Scientist: The target is a bacterial DUF427 domain-containing protein: MPRAIWNGRVIAESDDTVVVEGNHYFPRDAVRSEYLRASEKHTICVWKGRASYFSLQAEDERAEDAAWFYPKPFRPAARIGGRVAFGSGITIGE

The starting binder is a nanobody, numbered sequentially along its chain: QVQLQESGGGLVQAGGSLRLSCAASGRFDLVKDMGWFRQAPGTEREFVAAITLASLNTYYADSVKGRFTISIDKAKNTVYLQMNSLKPEDTAVYYCAAEVRIGVNDFANYWGQGTQVTVSS

The predicted pose of the binder on its target:
Amino acid sequence: MPRAIWNGRVIAESDDTVVVEGNHYFPRDAVRSEYLRASEKHTICVWKGRASYFSLQAEDERAEDAAWFYPKPFRPAARIGGRVAFGSGITIGE
Amino acid sequence: QVQLQESGGGLVQAGGSLRLSCAASGRFDLVKDMGWFRQAPGTEREFVAAITLASLNTYYADSVKGRFTISIDKAKNTVYLQMNSLKPEDTAVYYCAAEVRIGVNDFANYWGQGTQVTVSS
């Protein structure tokens, strides 16, 4: 079962991830919302669409813009719509 | 940085064909993916087609599948959009876009100025 681990904390866990370009995309409800903080960062992938970001926060630890999702993906990326992927500093374990 | 220059737009009758070109200059070695978008007056810019430079995978909007083909000539740093069986609803300004690496796990988008395609009935 894929787990996203940040500073020893399991922040997401699901058997239902989609892997795209080496990133595990977790169902939104599999992500522990207490670690998520709003971000104003957006990026555009020319085939996936516009990504929105979260930062991660726990106690006095923070990772800026370390998670992203595509709320309205382009059709080729429809299967990752609303799912959350994690970047540098987050380990995916089984 | 990357600059993008589109060409090949124009007026064509329904059922006709056009080929758009997008010449990229600058740091082409940093380009991850390139694509085509279009915008008709009073609408949002919409995805048309994209190609990944590493694996040459291609992606299309449903409205253009089977009629449009994206391709790349890496020797000329140029991406093409072959548009066949054109319809009046394909009328739009077509924009070339590139997703370019600007840092570790960080990317920016670069856009061309657009080229007009007008399909008459």
């Amino acid at each position: 079962m894929p787990r996203a681990i940040w500073n020893g904390r399991v922040i997401a866990e699901s058997d239902d991830t989609v892997v795209v370009e080496g990133n595990h995309y977790f169902p939104r409800d599999a992500v522990r919302s207490e670690y998520l903080r709003a971000s104003e960062k957006h990026t555009i992938c020319v085939w996936k669409g516009r990504a929105s970001y979260f930062s991660l926060q726990a106690e006095d630890e923070r990772a800026e813009d370390a998670a992203w999702f595509y709320p309205k993906p382009f059709r080729p990326a429809a299967r990752i719509g609303g799912r959350v992927a994690f970047g540098s500093g987050i380990t995916i374990g089984e | 940085q990357v600059q993008l220059q589109e060409s090949g737009g124009g007026l064509v009758q329904a059922g006709g064909s056009l080929r758009l070109s997008c010449a990229a200059s600058g740091r082409f070695d940093l380009v991850k993916d390139m694509g085509w978008f279009r915008q008709a007056p009073g609408t949002e810019r919409e995805f048309v087609a994209a190609i990944t430079l590493a694996s040459l995978n291609t992606y299309y909007a449903d409205s253009v599948k089977g009629r449009f083909t994206i391709s790349i000539d890496k020797a000329k740093n140029t991406v093409y959009l072959q548009m066949n069986s054109l319809k009046p609803e394909d009328t739009a300004v077509y924009y070339c876009a590139a997703e370019v690496r600007i840092g570790v796990n960080d990317f920016a988008n670069y856009w061309g100025q657009g080229t007009q395609v007008t399909v008459s009935s």

How does it sit?

Colleague: It gathers around the target's stretch from I44 to W47. Binder D33, F37, A50 and Y59 surround target V46 and W47, while in CDR3, E99 rests on target C45 and N109 hydrogen-bonds to the backbone of I44. Framework F37 and F47 cover target F74, and binder K32, D62 and D106 form salt bridges with target E21, R75 and K41, respectively. All structures and outcomes here are computed predictions, with no experimental check.

Scientist: What happens with A50Y, A97Y and D106N?

Colleague: Predicted affinity is far lower, and the mutant has no reliable placement. In the parent sequence, A50 lies against target V46 and W47, A97 grazes V46, and D106 pairs with K41. Tyrosines may be too bulky so near V46, though no edit is isolated.

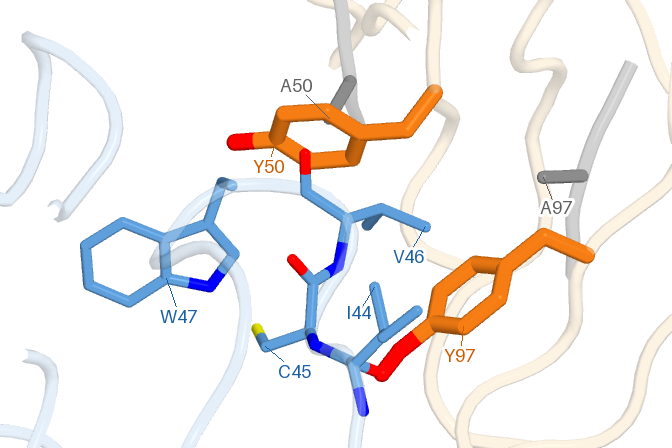
A50Y and A97Y near target V46 and W47, with old side chains gray, new ones orange and target residues blue. Each close-up shows one of several predicted models, with close polar atoms joined by dashes; a bond that most other predictions lack is treated as absent in the text.

Scientist: And E99D, D106N and F107Y, all in CDR3?

Colleague: This mutant is predicted to bind more tightly and becomes the parent sequence. The shorter D99 keeps target C45 and adds V46, hydrogen-bonding to its backbone. Y107 lies on target C45 and bonds to K48, which phenylalanine's side chain cannot do. N106 trades the salt bridge for contact with target T43. Binder V104 also reaches target W68, and N105 bonds to Y53 and Y70, so a better-seated loop may be the reason.

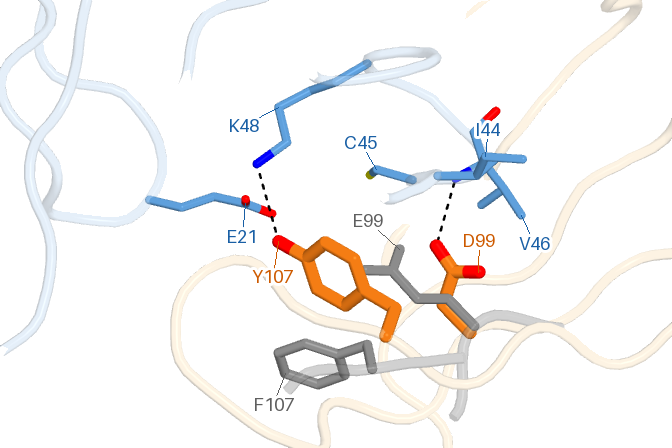
E99D and F107Y beside target C45, V46 and K48.

Scientist: What about D33Y, A50S and A98I?

Colleague: They are predicted to diminish binding sharply. Y33 keeps target W47 and removes an acid near E21, but neighboring binder K32 loses its salt bridge to E21. The more polar S50 lets go of target W47, and I98, like alanine, only brushes V46. Either loss could contribute.

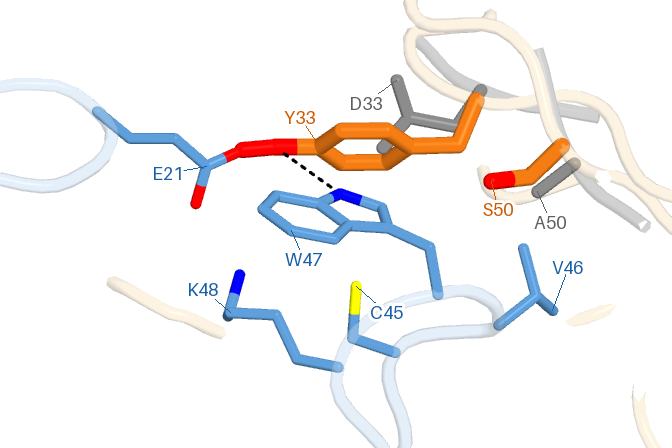
D33Y and A50S near target E21 and W47.

Scientist: How do T52V, D99E and Y107F fare?

Colleague: The mutant scores far below the parent sequence. V52 in CDR2 gains contact with target W47, but E99 loses the bond to V46, and F107 leaves C45 and K48. The target contacts of binder V104 and N105 go too, suggesting that the two reversions together unseat CDR3.

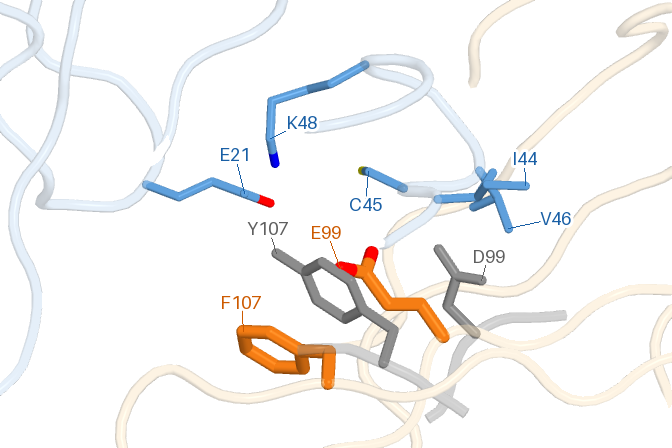
D99E and Y107F beside target C45, V46 and K48.

Scientist: What do S55T and V104Y do?

Colleague: Predicted affinity is higher, and both edits carry forward. Where valine met only target W68, Y104 also spreads over G87 and S88, and binder N105 settles against target Y70. A flat ring plausibly suits the exposed backbone at a glycine. Position 55 in CDR2 has no lasting contact either way, making Y104 the likelier contributor.

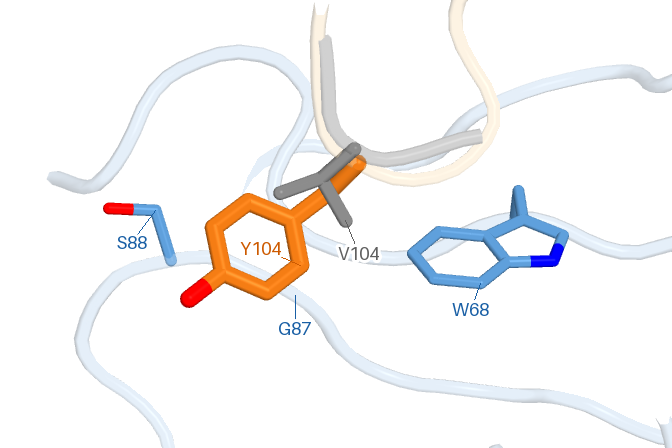
V104Y with target W68, G87 and S88.

Scientist: And Y104F with Y107R?

Colleague: Predicted binding is essentially unchanged, so the parent sequence stays. F104 covers the same target residues, suggesting the hydroxyl is dispensable. R107 keeps target C45 and gains a salt bridge with E21, but puts positive charge near K48, where tyrosine made a hydrogen bond. Those effects may cancel.

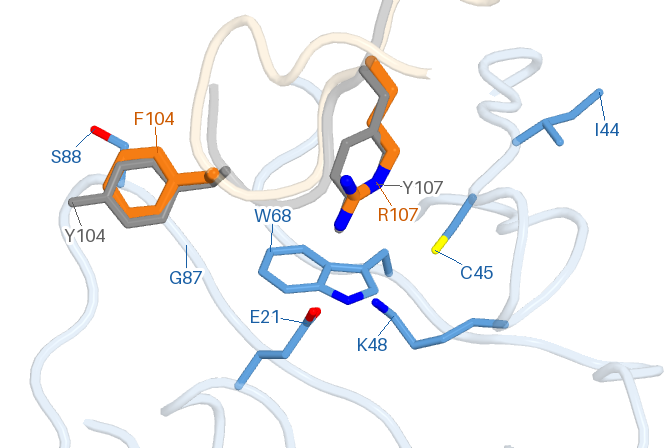
Y104F and Y107R with target W68, G87, E21 and K48.

Scientist: What if Y107R comes with G35F?

Colleague: That mutant is predicted to bind far worse, with no dependable pose. R107 is tolerated alongside F104, so suspicion falls on F35. The CDR1 glycine sits just off target V46, where a ring probably has no room.

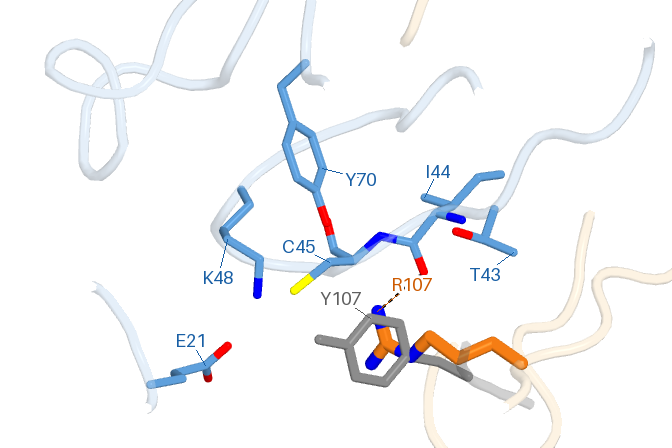
Y107R near target E21, C45 and K48.

Scientist: What about D33V, Y59W and Y104K?

Colleague: It is predicted to bind more weakly. V33 touches target V46 and W47 but loses aspartate's hydrogen bond to W47. W59 keeps target W47 and P76, and K104 keeps tyrosine's partners while adding bonds involving target N23 and F86. However, binder K32 loses target E21 and A50 loses W47, which may outweigh the additions.

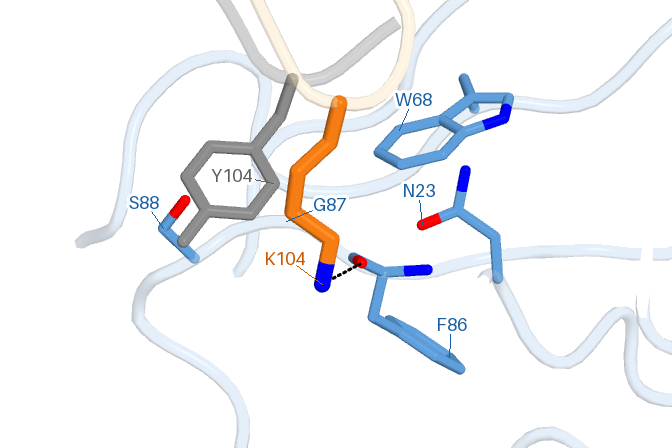
Y104K among target N23, W68, F86, G87 and S88.

Scientist: How about D33K, A50I and N105V?

Colleague: Predicted affinity drops steeply, and no trustworthy pose emerges. In the parent sequence, D33 and A50 touch target W47, while N105 bonds through its backbone to T43 and Y53 and through its side chain to W68 and Y70. Valine cannot make those side-chain bonds, though crowding from I50 or the charge reversal at 33 could also matter.

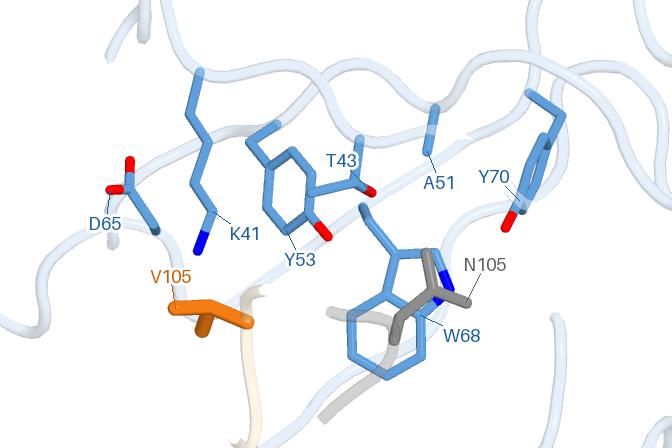
N105V laid onto the parent sequence's pose, near target T43, Y53, W68 and Y70.

Scientist: And A98Y with Y104H?

Colleague: This one scores below the parent sequence. Y98 still only skims target V46. H104 keeps target W68 and G87 and bonds to N23 and the S88 backbone, while binder N105 gains a bond to Y53 but stops resting on Y70. The smaller, more polar ring may cover this patch less well, but the contacts give no clear explanation.

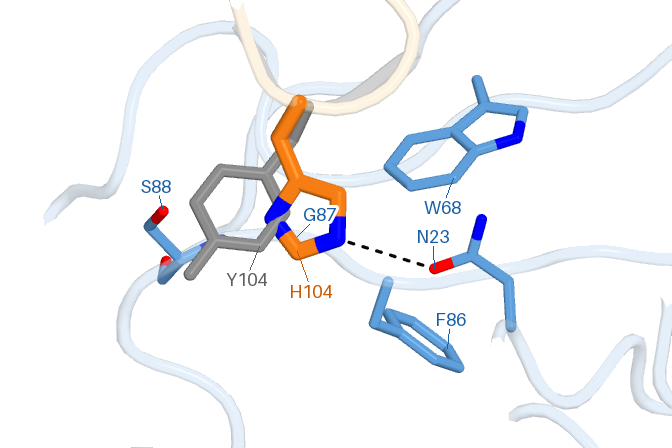
Y104H with target N23, W68, G87 and S88.

Scientist: What happens with Y59L and N105I?

Colleague: The mutant is predicted to bind much more weakly and cannot be placed with confidence. Leucine removes the CDR2 ring lying on target W47 and P76, and isoleucine removes the amide bonded to W68 and Y70. As with V105, a branched hydrophobic residue probably suits that polar site poorly, though L59 may share the blame.

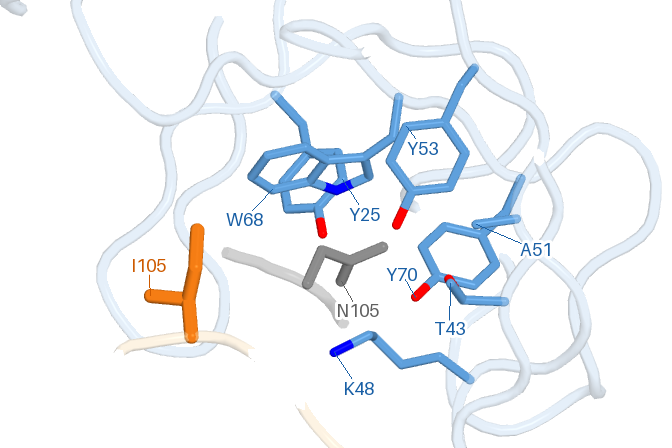
N105I laid onto the parent sequence's pose, near target Y53, W68 and Y70.

Scientist: What about D99E and N109V?

Colleague: Together they are predicted to diminish binding greatly. E99 keeps the backbone bond to target V46 this time, but packs only against C45. V109 touches target I44 and V46 without asparagine's bond to the I44 backbone, and binder Y104 slips off W68 and G87. A longer acid and a missing anchor may displace the loop.

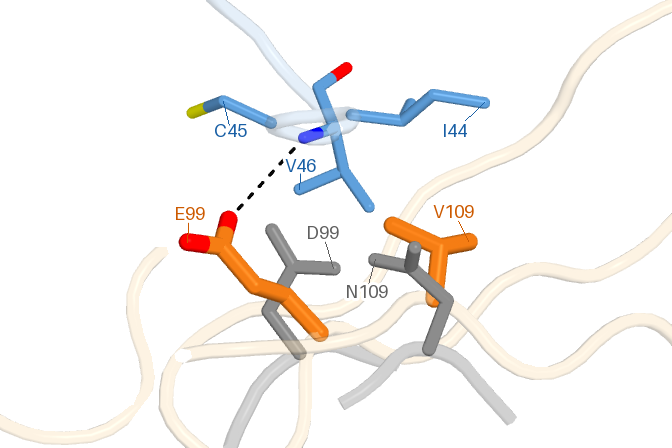
D99E and N109V along target I44, C45 and V46.

Scientist: And D99Y with Y104R?

Colleague: Predicted affinity is much lower. Y99 lies on target I44 and C45 without the bond to V46, and R104 leaves W68 and G87, hardly reaching S88. Binder N105 loses its bonds to target T43, Y53 and Y70, so these edits seem to disturb CDR3 well beyond their own positions.

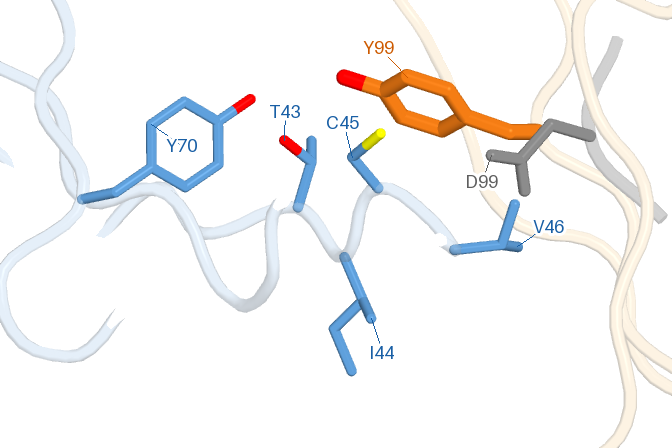
D99Y beside target I44, C45 and V46.

Scientist: How do M34F and Y107M compare?

Colleague: The mutant scores about level with the parent sequence, which is retained. Position 34 in CDR1 stays marginal to target V46. M107 loses the bond to target K48 but still covers C45, as R107 does, suggesting that this coverage matters more than the bond.

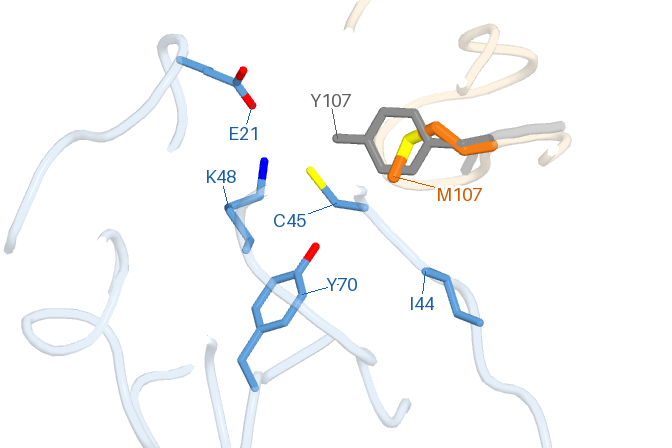
Y107M near target C45 and K48.

Scientist: What do D33N, Y104T and N109G do?

Colleague: They give a mutant predicted to bind far worse. N33 touches target V46 and W47 but loses the bond to W47, little T104 holds only G87, and G109 gives up the bond to I44. Binder Y107 also leaves target C45 and K48. Trimming two CDR3 side chains probably leaves the loop poorly supported.

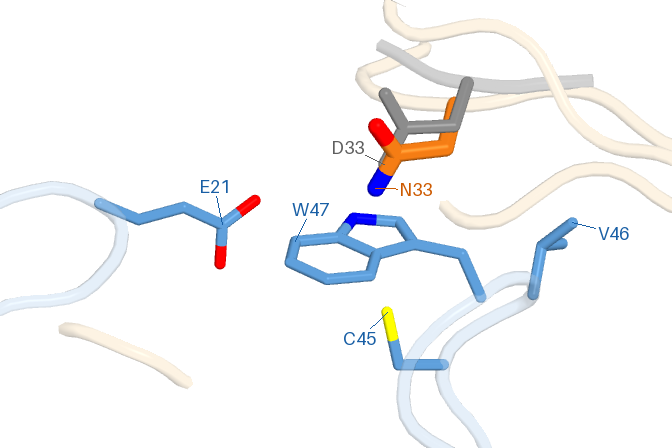
D33N near target E21, V46 and W47.

Scientist: And N105D with N106Y?

Colleague: This pair scores well below the parent sequence. D105 abandons target T43, Y53, W68 and Y70 for a bond to S88. Y106 leans on target K41, which asparagine scarcely reached, while binder Y104 loses W68 and G87, and Y107 loses C45. Aspartate has asparagine's shape but is charged and lacks its donor group, which may be what this site rejects.

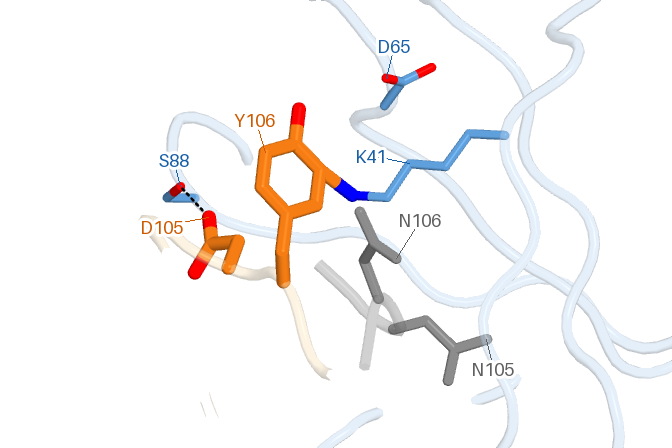
N105D and N106Y near target K41 and S88, with the old binder laid onto the new pose.

Scientist: What about T52V and R101Y?

Colleague: They are predicted to boost binding, and this becomes the parent sequence. Swapping threonine's hydroxyl for a methyl lets V52 rest on target W47, a sensible hydrophobic match. Position 101 in CDR3 has no persistent contact before or after, though an indirect effect is possible. Binder N105 and N106 gain bonds to target Y53 and K41, while Y104 loses W68. V52's earlier poor showing probably reflects the CDR3 reversions accompanying it.

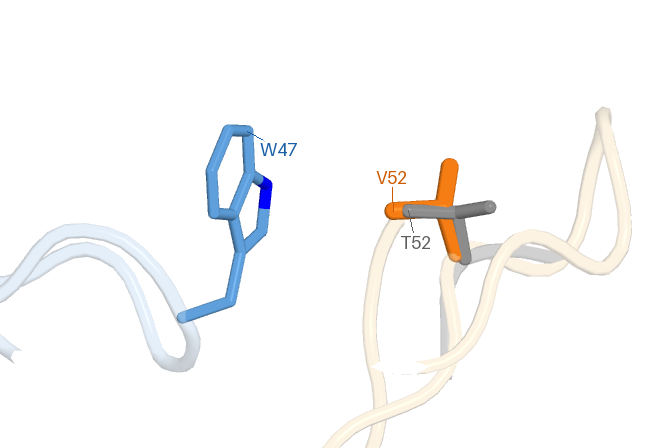
T52V beside target W47.

Scientist: How do D99V and Y104T fare?

Colleague: Predicted affinity falls a long way. V99 touches target C45, but its side chain cannot bond to V46, and T104 retreats from G87, barely reaching S88. Binder N105 loses target T43 and Y53. As with Y99 and R104, changing both positions appears to loosen the loop.

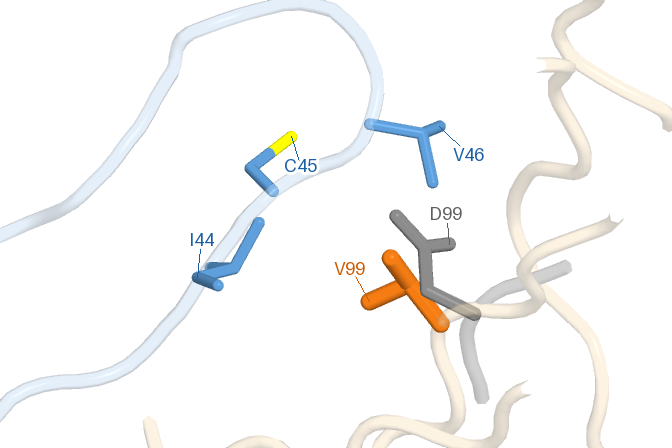
D99V beside target I44, C45 and V46.

Scientist: And G35P, Y104F and Y107G?

Colleague: The mutant is predicted to bind much more weakly, and its pose moves. P35 presses on target V46 and W47, which glycine left nearly untouched, and G107 gives up I44, C45 and K48. Binder F37 and F47 lose target F74. F104 covers target W68, G87 and S88 and is tolerated elsewhere, so the other two edits are likelier causes.

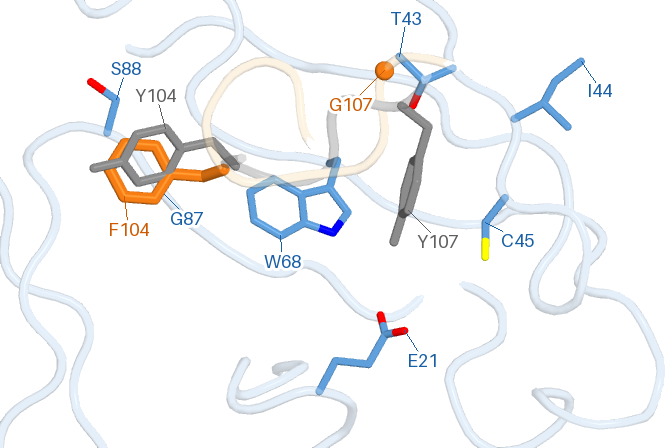
Y104F and Y107G near target W68, G87, I44 and C45.

Scientist: Which design comes out best overall?

Colleague: The one carrying T52V, S55T, E99D, R101Y, V104Y, D106N and F107Y. It has a confidently modelled interface and is predicted to bind far more tightly than the starting design: QVQLQESGGGLVQAGGSLRLSCAASGRFDLVKDMGWFRQAPGTEREFVAAIVLATLNTYYADSVKGRFTISIDKAKNTVYLQMNSLKPEDTAVYYCAADVYIGYNNYANYWGQGTQVTVSS

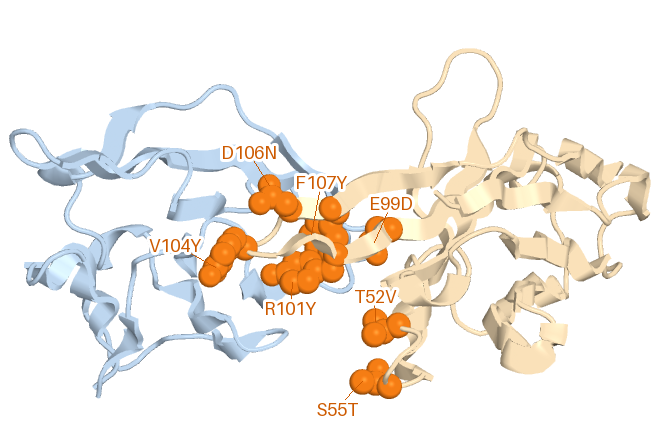
The final complex, with the target pale blue, the binder pale orange and side chains that differ from the start as orange spheres.

Scientist: So what does this target want from a binder?

Colleague: The predictions favor a close fit around target I44 to W47, although the edits come in groups, so individual preferences are inferences. Short polar side chains, binder D99 and N109, anchor the target backbone at V46 and I44. Binder N105 supplies a neutral amide among target Y53, W68 and Y70. Position 104 favors tyrosine or phenylalanine over target G87 and S88, and 107 needs enough side chain to cover C45, with tyrosine, methionine and arginine all tolerated.

Around target W47, the predictions favor small A50, hydrophobic V52 and aromatic Y59, with G35 leaving room for target V46 and D33 kept beside K32. The salt bridges from binder K32 and D62 and the framework rings F37 and F47 remain in the best design, though none is edited directly. They disfavor bulk at binder 35 or 50, replacing D99 or N105, shrinking 104, and stripping the side chain from 107 or the amide from 109.